Mutating an antibody Fv against a glyoxalase superfamily protein

A tryptophan, set in a loop just after two glutamates, was the most distinctive residue of a site built from loops, strands and a helix. The target was a Glyoxalase/Bleomycin resistance protein/Dioxygenase superfamily protein. Nothing was measured experimentally: all structures and binding effects were computational predictions.

Target: MTIRRVVPDIRCDDLDGSRRFYGLLGFVEVMNLGWVTTLASPSNPTAQLTLMGEDATAAVHPDMSIEVDDVDAVYATVVAAGAEIVHPLQDEEWGVRRFFVRDPNGQVVNVVGHL

Starting Fv: VH: QVQLVQSGAEVKKPGSSVKVSCKASGGDFKFYRDGWVRQAPGQGLEWVGSVIDLLDRINYARKFQGRVTITADKSSNIAYMELTSLRFEDTAVYYCAREELRVAGYDDEDDDDPKDVWGQGTTVTVSS VL: QSALTQPPSASGSPGQSVTISCTGTYNKVRKLFDVSWYQQHAGKVPKLMIFESSKRPSGVPDRFSGSKSGNTASLTVSGLQAEDEADYYCSSNLNGKMQRVFGGGTKLTVL

Folding the sequences together gives this model.
């Protein structure tokens, strides 16, 4: 089981303003679907963040995304530990398999794998 | 100005494989997405897959998953698309295209043109 | 994943305007985003005419314009000229990270 990335998810009321701000810091836009944009550092591609508007596919916005190589194994582990699942484990139309889990501090973690 | 030059036409038998190359030259390539698009005779354009150089992240169209592999040799600036288990319906012209990735927020401020460059196409004919 | 639907053909006389539509059939909460339009003359490589739904690359005449409303994008060719006779394709990122789709294409005939 391998964690591949940890990415802050930033909820934005003004996505275009937020894109401009992080552009000042030198981020390159590597994905944009309108409501969600992934930014990466050109000097260190593992330094990423996601800017999010409203996600109509989930009841809550995550605070961070953790990409893992085996999302089902992680799900089984956290369920066995009694963690609070706040978005069910499922495939999403855009080609990922994910669930959301709440950490002990109330943060929402999007645990995700690519299909 | 950046140019994409693709490998030459190929004739292949059903069940075999083809590997098309796309060499980028000229211009200043900082960060980009390389895409592959095909066009069967008399048909429209069909996306095959792409790779984002910065992330080494590859996405394939579902129709081709399991049969297509997209790779790049960054030292020679050559991208490749390999399609296996060829069928008669894979007969098409295969294009590579390169899009430069933008600094975040760029599109709100300027009318700068995208750097969307296409190769000349590679004809792949699958025939017995 | 959703397809982009274009009319298979369109026509107009020189000097008229023609509008080609591109409609996404993806889910109701996702609108068309970052729509591109390509022109392809017979035997030629596609040429980008519109990007980001409404912007023109340098060298593309201003008689080519793009717009988007809801889940439909439009390419309008005004002051139609004989050289505008070509196939036109829309493209967009409708679903999934980094996956693109193309419309089926519209053959524009100048009468």
């Amino acid at each position: 089981m391998t964690i591949r990335r940890v990415v802050p998810d930033i909820r934005c009321d003004d996505l275009d303003g937020s894109r401009r701000f992080y552009g000042l810091l030198g981020f390159v836009e590597v994905m944009n679907l309108g409501w969600v944009t992934t930014l990466a550092s050109p000097s260190n591609p593992t330094a990423q963040l996601t800017l999010m508007g409203e996600d109509a596919t989930a009841a809550v916005h995550p605070d961070m995304s953790i990409e893992v190589d085996d999302v089902d194994a992680v799900y089984a582990t956290v369920v066995a530990a009694g963690a609070e699942i706040v978005h069910p484990l499922q495939d999403e139309e855009w080609g990922v398999r994910r669930f959301f889990v709440r950490d002990p501090n109330g943060q929402v973690v999007n645990v995700v794998g690519h299909l | 100005q950046v140019q994409l030059v693709q490998s030459g036409a190929e004739v292949k038998k059903p069940g075999s494989s083809v590997k098309v190359s796309c060499k980028a030259s000229g211009g200043d390539f900082k960060f980009y997405r390389d895409g592959w698009v095909r066009q069967a005779p008399g048909q429209g354009l069909e996306w095959v897959g792409s790779v984002i150089d910065l992330l080494d992240r590859i996405n394939y169209a579902r129709k081709f998953q399991g049969r297509v592999t997209i790779t790049a040799d960054k030292s020679s600036n050559i991208a490749y698309m390999e399609l296996t288990s060829l069928r008669f319906e894979d007969t098409a012209v295969y294009y590579c295209a390169r899009e430069e990735l933008r600094v975040a927020g760029y599109d709100d401020e300027d009318d700068d043109d995208p750097k969307d460059v296409w190769g000349q196409g590679t004809t792949v004919t699958v025939s017995s | 994943q959703s397809a982009l639907t274009q009319p298979p053909s369109a026509s107009g006389s020189p000097g008229q305007s023609v509008t080609i539509s591109c409609t996404g059939t993806y889910n109701k909460v996702r609108k068309l985003f970052d729509v591109s339009w390509y022109q392809q003359h017979a035997g030629k490589v596609p040429k980008l005419m519109i990007f980001e739904s409404s912007k023109r690359p340098s060298g593309v005449p201003d008689r080519f314009s793009g717009s988007k409303s809801g889940n439909t994008a439009s390419l309008t060719v005004s002051g139609l000229q004989a050289e505008d006779e070509a196939d036109y394709y829309c493209s967009s990122n409708l679903n999934g990270k980094m996956q693109r789709v193309f419309g089926g294409g519209t053959k524009l005939t100048v009468l």

Numbering runs sequentially along each chain, following no antibody scheme. Binder residues carry VH or VL, and all others belong to the target. Each mutant was made from, and compared with, the best design so far, called the working design.

Mutant 1. The mutation was VL L32→Y, in CDR-L1. The starting Fv had no reliable pose, so the leucine had no assignable partners. The predicted verdict was destabilizing for binding. The tyrosine version could not be placed confidently either, leaving the result uncertain and without a structural explanation.

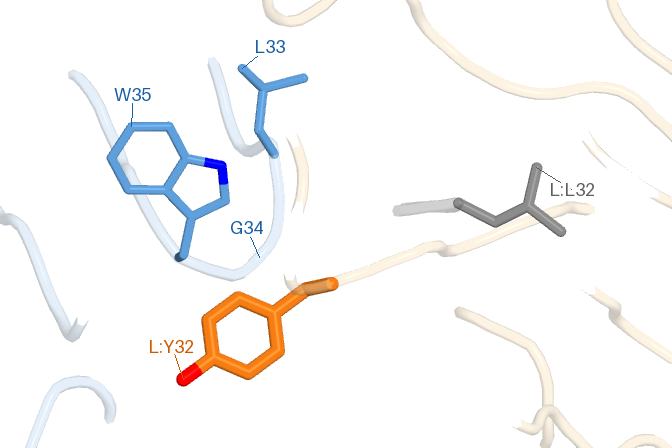
VL L32→Y near target L33, G34 and W35, with the old binder laid onto the new pose, the old side chain gray, the new one orange and the target blue. The close-ups each come from a single predicted structure, whose polar contacts are dashed; the text follows the consensus of the predictions, so the two can differ.

Mutant 2. VH A104→F/VL G96→I altered both CDR3 loops, where neither old residue had known contacts. This binder was predicted to bind more strongly and became the working design, now with a credible pose. VH F104 lay against the helix residues R19 and R20, whose long side chains can accommodate a ring. VL I96 nestled among M31, W94, V96 and H114 and formed a backbone hydrogen bond with W94. The added nonpolar bulk plausibly supplied two anchors, though their separate contributions were unknown.

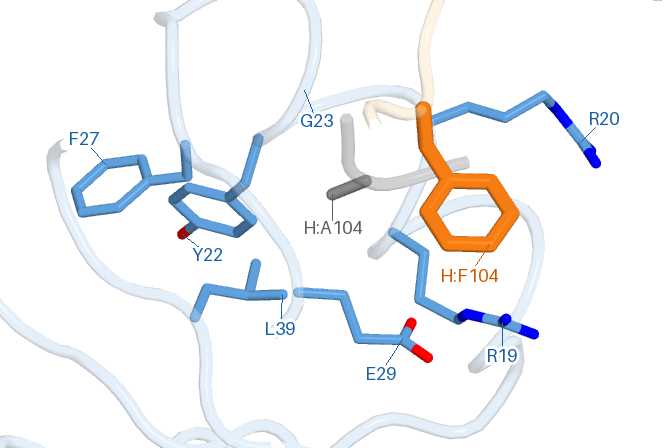
VH A104→F with target R19, R20, G23 and F27.

Mutant 3. In VH F31→L/VL N93→I/VL M98→N, the phenylalanine had rested on V28 and P42, the asparagine had no lasting partner, and the methionine had touched M31. Per the model, affinity probably changed little, and the working design stayed. VH L31 kept both contacts, VL I93 grazed N32 and L33, and VL N98 only brushed V30 and M31. VH I52 gained V30 while VH L101 lost V28, so small gains and losses may have cancelled.

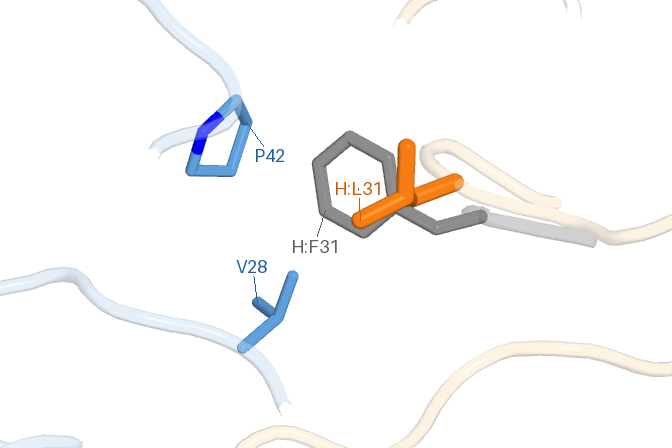
VH F31→L with target V28 and P42.

Mutant 4. VH R33→N/VH L55→F replaced an arginine with no steady contact and a leucine lying on V30. The computed verdict was strongly destabilizing, and the pair was dropped. The complex no longer had a trustworthy pose. The ring may have crowded the interface, or the arginine may have supported its loop, but no contacts were available to decide.

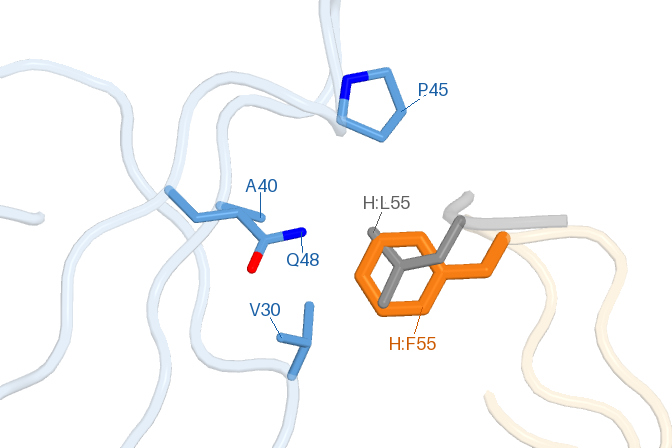
VH L55→F with target V30, A40, P45 and Q48.

Mutant 5. VL M98→Q replaced the methionine touching M31. This binder was expected to bind about as strongly as the working design, which was retained. The glutamine kept M31, reached N32 and hydrogen-bonded to its backbone. An amide must shed water to make such a bond, which may explain the lack of net gain.

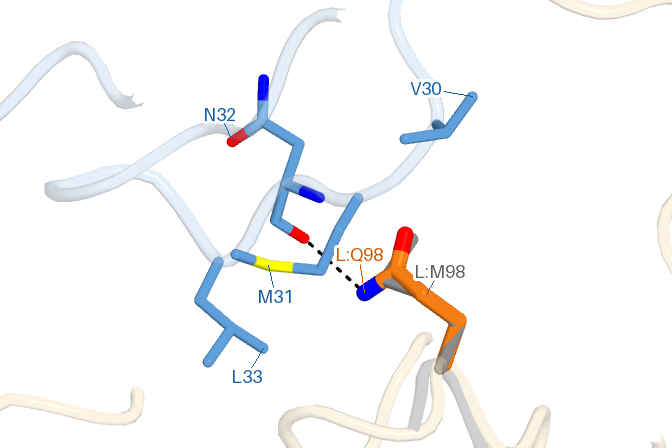
VL M98→Q with target M31 and N32.

Mutant 6. VL D34→L replaced a CDR-L1 aspartate that had no consistent target partner. Per the model, affinity probably rose greatly, and this became the working design. The leucine settled against N32, L33 and G34. VL F33 shifted from N32 and G34 to W94, while VL E52 gained a salt bridge with R19 but also approached the like-charged E29. An unpaired carboxylate is costly to bury, and leucine likely removed that cost while filling the space beside the loop.

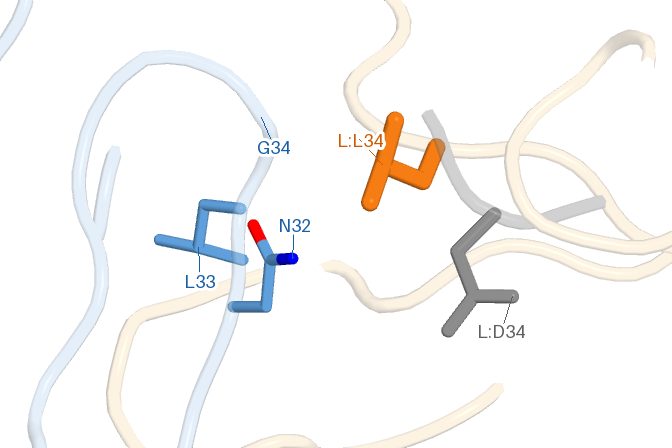
VL D34→L with target N32, L33 and G34.

Mutant 7. VH Y106→A/VL M98→K changed the residues resting on L24 and M31, respectively. The predicted verdict was severely destabilizing, so neither was kept. The alanine scarcely reached L24, although the lysine still met M31. VL I96 lost M31 and H114, and VL F33 lost W94. Either removing the ring or putting a charge beside this nonpolar patch could have loosened the fit.

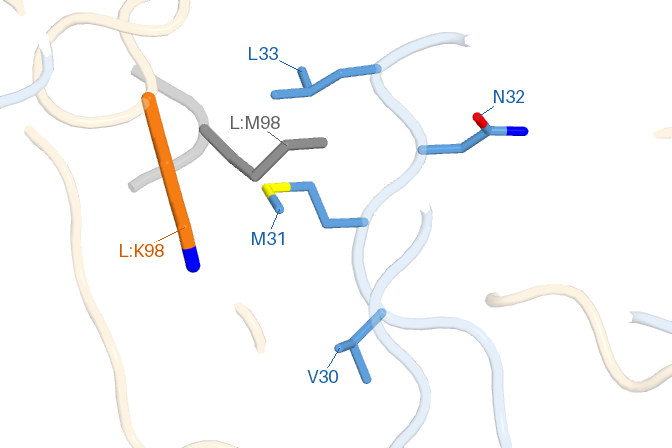
VL M98→K with target V30, M31 and N32.

Mutant 8. VH F31→Y/VH I52→M/VL V29→N replaced a ring on V28 and P42, an isoleucine just skimming V30, and a valine against E93. This binder was computed to bind more strongly, and all three mutations entered the working design. VH Y31 kept both partners, VH M52 packed against V30, and VL N29 barely reached E93. VH L55 took over P45 from VH L54, and VH F104 lost a contact with E29. The flexible methionine may have fitted V30 better, but no mutant isolated it.

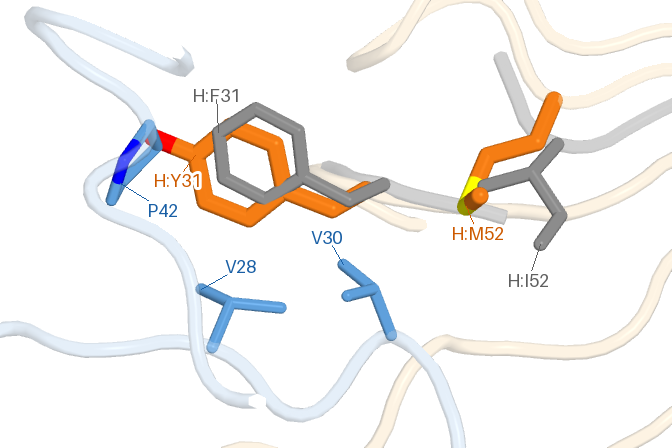
VH F31→Y/VH I52→M with target V28, V30 and P42.

Mutant 9. In VH L55→H/VH Y106→M/VL N95→Y, the leucine had covered V30 and P45, the tyrosine by now only grazed L24, and the asparagine had lightly touched L33, W94 and G95. Per the model, affinity probably fell sharply, and the set was discarded. VH H55 kept only P45, VH M106 packed against L24, and VL Y95 against L33 and W94. However, VL F33 lost those same two residues and VL I96 lost V96. The new tyrosine may have displaced better-fitting neighbours.

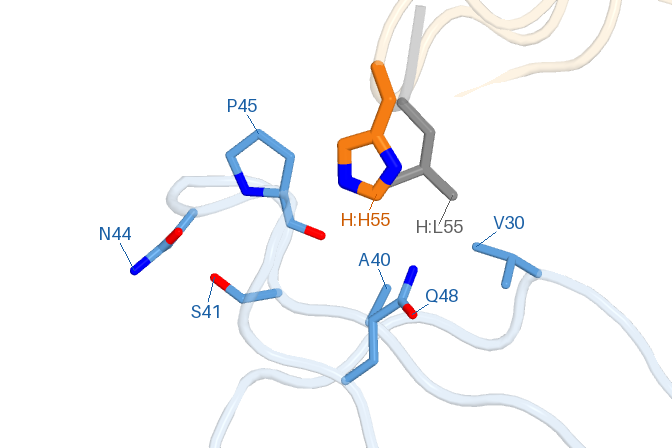
VH L55→H with target V30, A40 and P45.

Mutant 10. VL F33→Y/VL E52→L/VL I96→V altered the ring on L33 and W94, the glutamate paired with R19 near D16 and E29, and the isoleucine amid M31, L33, W94, V96 and H114. The modelled verdict was destabilizing, and the working design stood. VL Y33 lost W94, VL V96 lost L33, and VL L52 merely brushed N32. The salt bridge from VL K55 to D16 also disappeared. Thinner packing and two lost ion pairs probably outweighed a new one between VH R102 and E29.

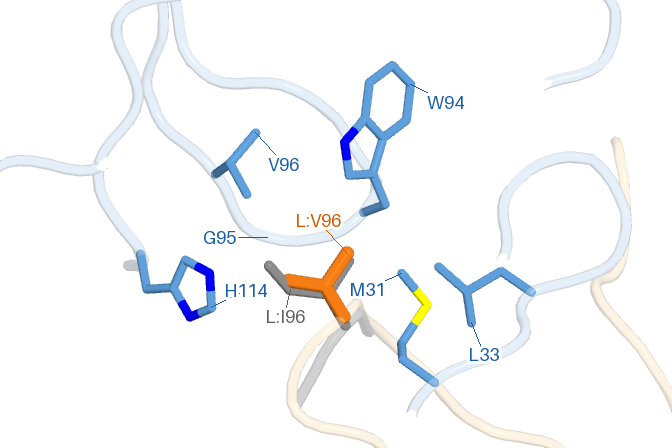
VL I96→V with target M31, L33, W94, V96 and H114.

Mutant 11. VH L54→K/VH V103→I/VH D108→G changed residues lying on P42, lying on V28 and skimming R20, respectively. This binder was predicted to bind more weakly and was set aside. VH K54 only grazed P42 and P45, VH I103 kept V28, and VH G108 had no steady partner. Hydrogen bonds from VH R33 to the V30 backbone and from the VH R102 backbone to that of E29 were lost, suggesting a poorer fit along the strand.

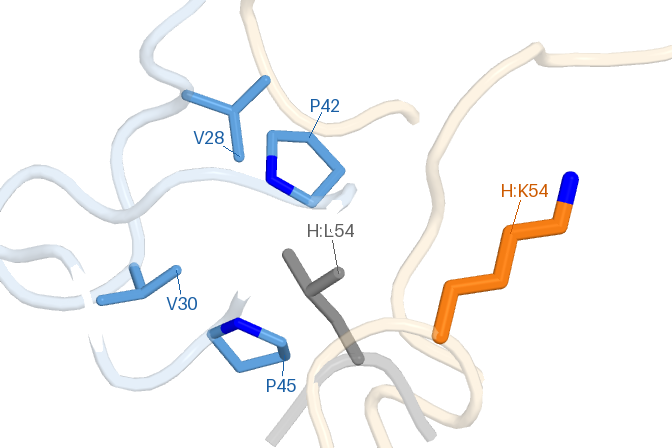
VH L54→K with target V28, V30, P42 and P45.

Mutant 12. VH D108→N/VH D111→F/VL E52→Y removed three acids, the first barely reaching R20, the second unpartnered and the third paired with R19. Per the model, affinity probably dropped, and none was carried forward. VH N108 made no lasting contact, VH F111 leaned on R20, and VL Y52 hydrogen-bonded to E29, while VH L101 lost V28. As in mutant 10, giving up the R19 salt bridge may have contributed.

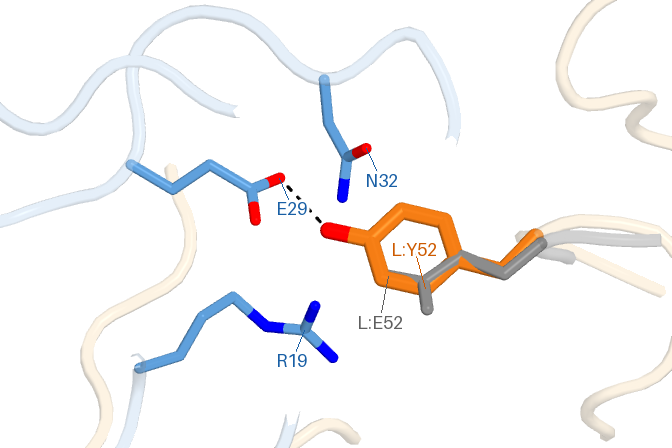
VL E52→Y with target R19, E29 and N32.

Mutant 13. VH L55→F/VH L101→V/VL N29→E replaced a leucine on V30 and P45, a leucine on V28, and an asparagine grazing E93. The computed verdict was destabilizing, so the working design remained. VH F55 kept P45 but traded V30 for A40, VH V101 held V28, and VL E29 brushed T57. VL R30 gained W35 and D55. Like histidine earlier, the ring at VH 55 missed V30, hinting that leucine's shape suited this spot better.

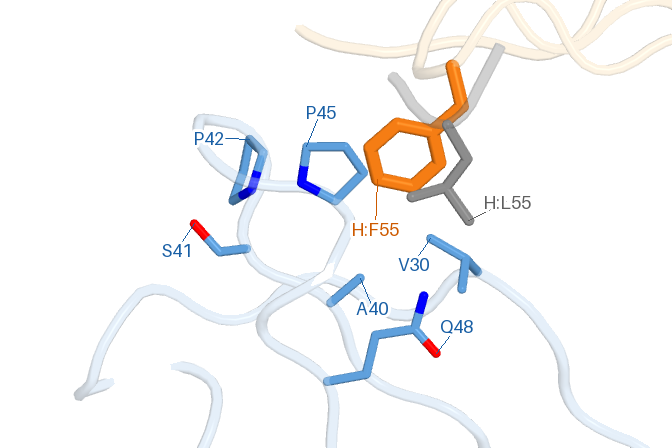
VH L55→F with target V30, A40 and P45.

Mutant 14. VH R102→K/VL L34→I changed an arginine that lay against E29, shared a backbone hydrogen bond with it and sat near R19, along with the leucine on N32, L33 and G34. This binder was expected to bind more weakly and was not kept. The lysine preserved both E29 interactions and the isoleucine all three loop contacts, so the contacts did not explain the decline.

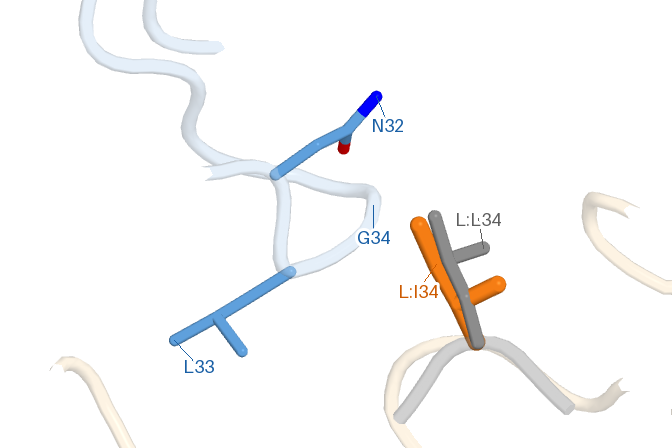
VL L34→I with target N32, L33 and G34.

Mutant 15. In VH M52→Q/VL L34→Q/VL N95→G, the methionine had covered V30, the leucine had covered N32, L33 and G34, and the asparagine had skimmed L33, W94 and G95. Per the model, affinity probably fell steeply, and the set was rejected. VH Q52 hardly touched V30, VL Q34 lost N32, and VL G95 grazed L33 and W94. Putting polar amides at two nonpolar contacts was a plausible cause, though the glycine could also have loosened CDR-L3.

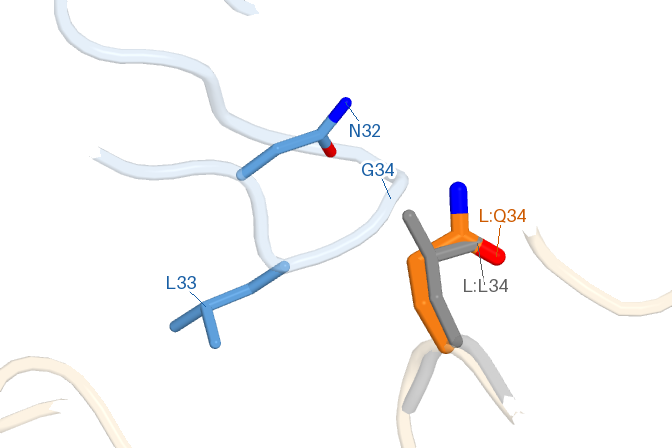
VL L34→Q with target N32, L33 and G34.

Mutant 16. VL L34→I alone replaced the leucine against N32, L33 and G34. The predicted verdict was destabilizing, and leucine stayed. This time the isoleucine touched only N32. Since the two residues are nonpolar isomers, shape probably mattered, with branching next to the backbone fitting less well. This mutation may therefore have accounted for the decline in mutant 14 too.

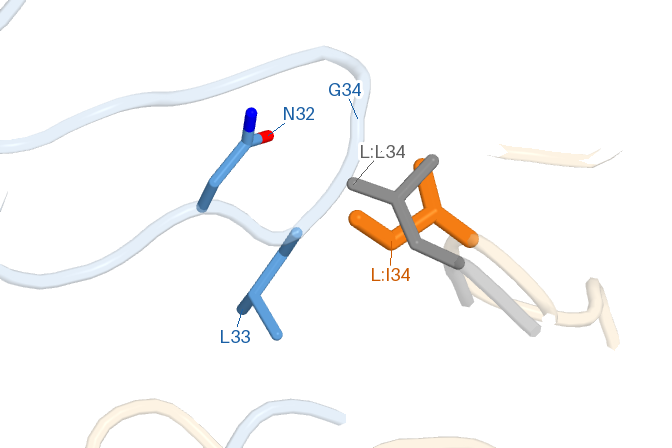
VL L34→I with target N32, L33 and G34.

Mutant 17. VH L101→F/VL N95→D replaced the leucine on V28 and the asparagine lightly touching L33, W94 and G95. This binder was modelled as binding more weakly and was dropped. VH F101 lay on V30 instead, and VL D95 against W94. VH Y31 also lost V28, and VH R102 lost its packing against E29. The larger ring may have disturbed the strand contacts, or the new acid may have been unwelcome near E93.

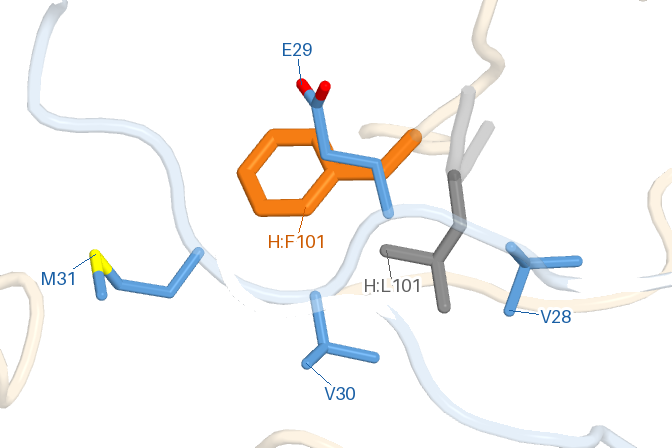
VH L101→F with target V28, E29 and V30.

The best design overall was mutant 8, carrying VH F31→Y/VH I52→M/VH A104→F/VL V29→N/VL D34→L/VL G96→I. It had a confidently modelled interface and was predicted to bind far better than the start.

Final Fv: VH: QVQLVQSGAEVKKPGSSVKVSCKASGGDFKYYRDGWVRQAPGQGLEWVGSVMDLLDRINYARKFQGRVTITADKSSNIAYMELTSLRFEDTAVYYCAREELRVFGYDDEDDDDPKDVWGQGTTVTVSS VL: QSALTQPPSASGSPGQSVTISCTGTYNKNRKLFLVSWYQQHAGKVPKLMIFESSKRPSGVPDRFSGSKSGNTASLTVSGLQAEDEADYYCSSNLNIKMQRVFGGGTKLTVL

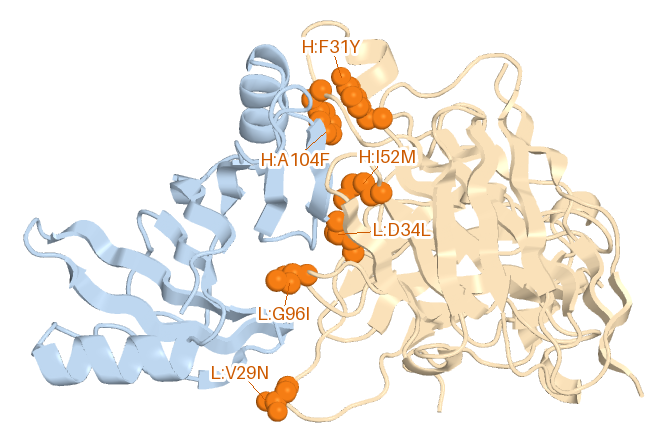
The whole final complex, with the target pale blue, the binder pale orange and the side chains that differ from the start as orange spheres.

The predictions favored nonpolar side chains of well-matched shape on this target. The clearest case was leucine at VL 34 against N32, L33 and G34, where aspartate and isoleucine each did less well in direct comparisons. Beside it, VL I96 and VL F33 covered L33 and W94, with VL I96 also reaching M31, V96 and H114. VL 98 accepted either methionine or glutamine.

On the VH side, the favored design covered V28 with VH Y31, VH L101 and VH V103, and V30 with VH M52 and VH L55. VH L54 and VH L55 met P42 and P45, and the ring of VH F104 lay on R19 and R20. Salt bridges joined VL E52 to R19 and VL K55 to D16, while VH R33, VH R102, VL I96 and VL K97 hydrogen-bonded to the target backbone.

The predictions argued against rings at VH 55 or VH 101, polar replacements at VH 52, VH 54 or VL 34, and loss of VL E52 or VH Y106. These warnings were tentative, since most came from combined mutations. In several mutants, a new contact came with the loss of established ones, so the predictions favored side chains that filled a space while leaving their neighbours in place.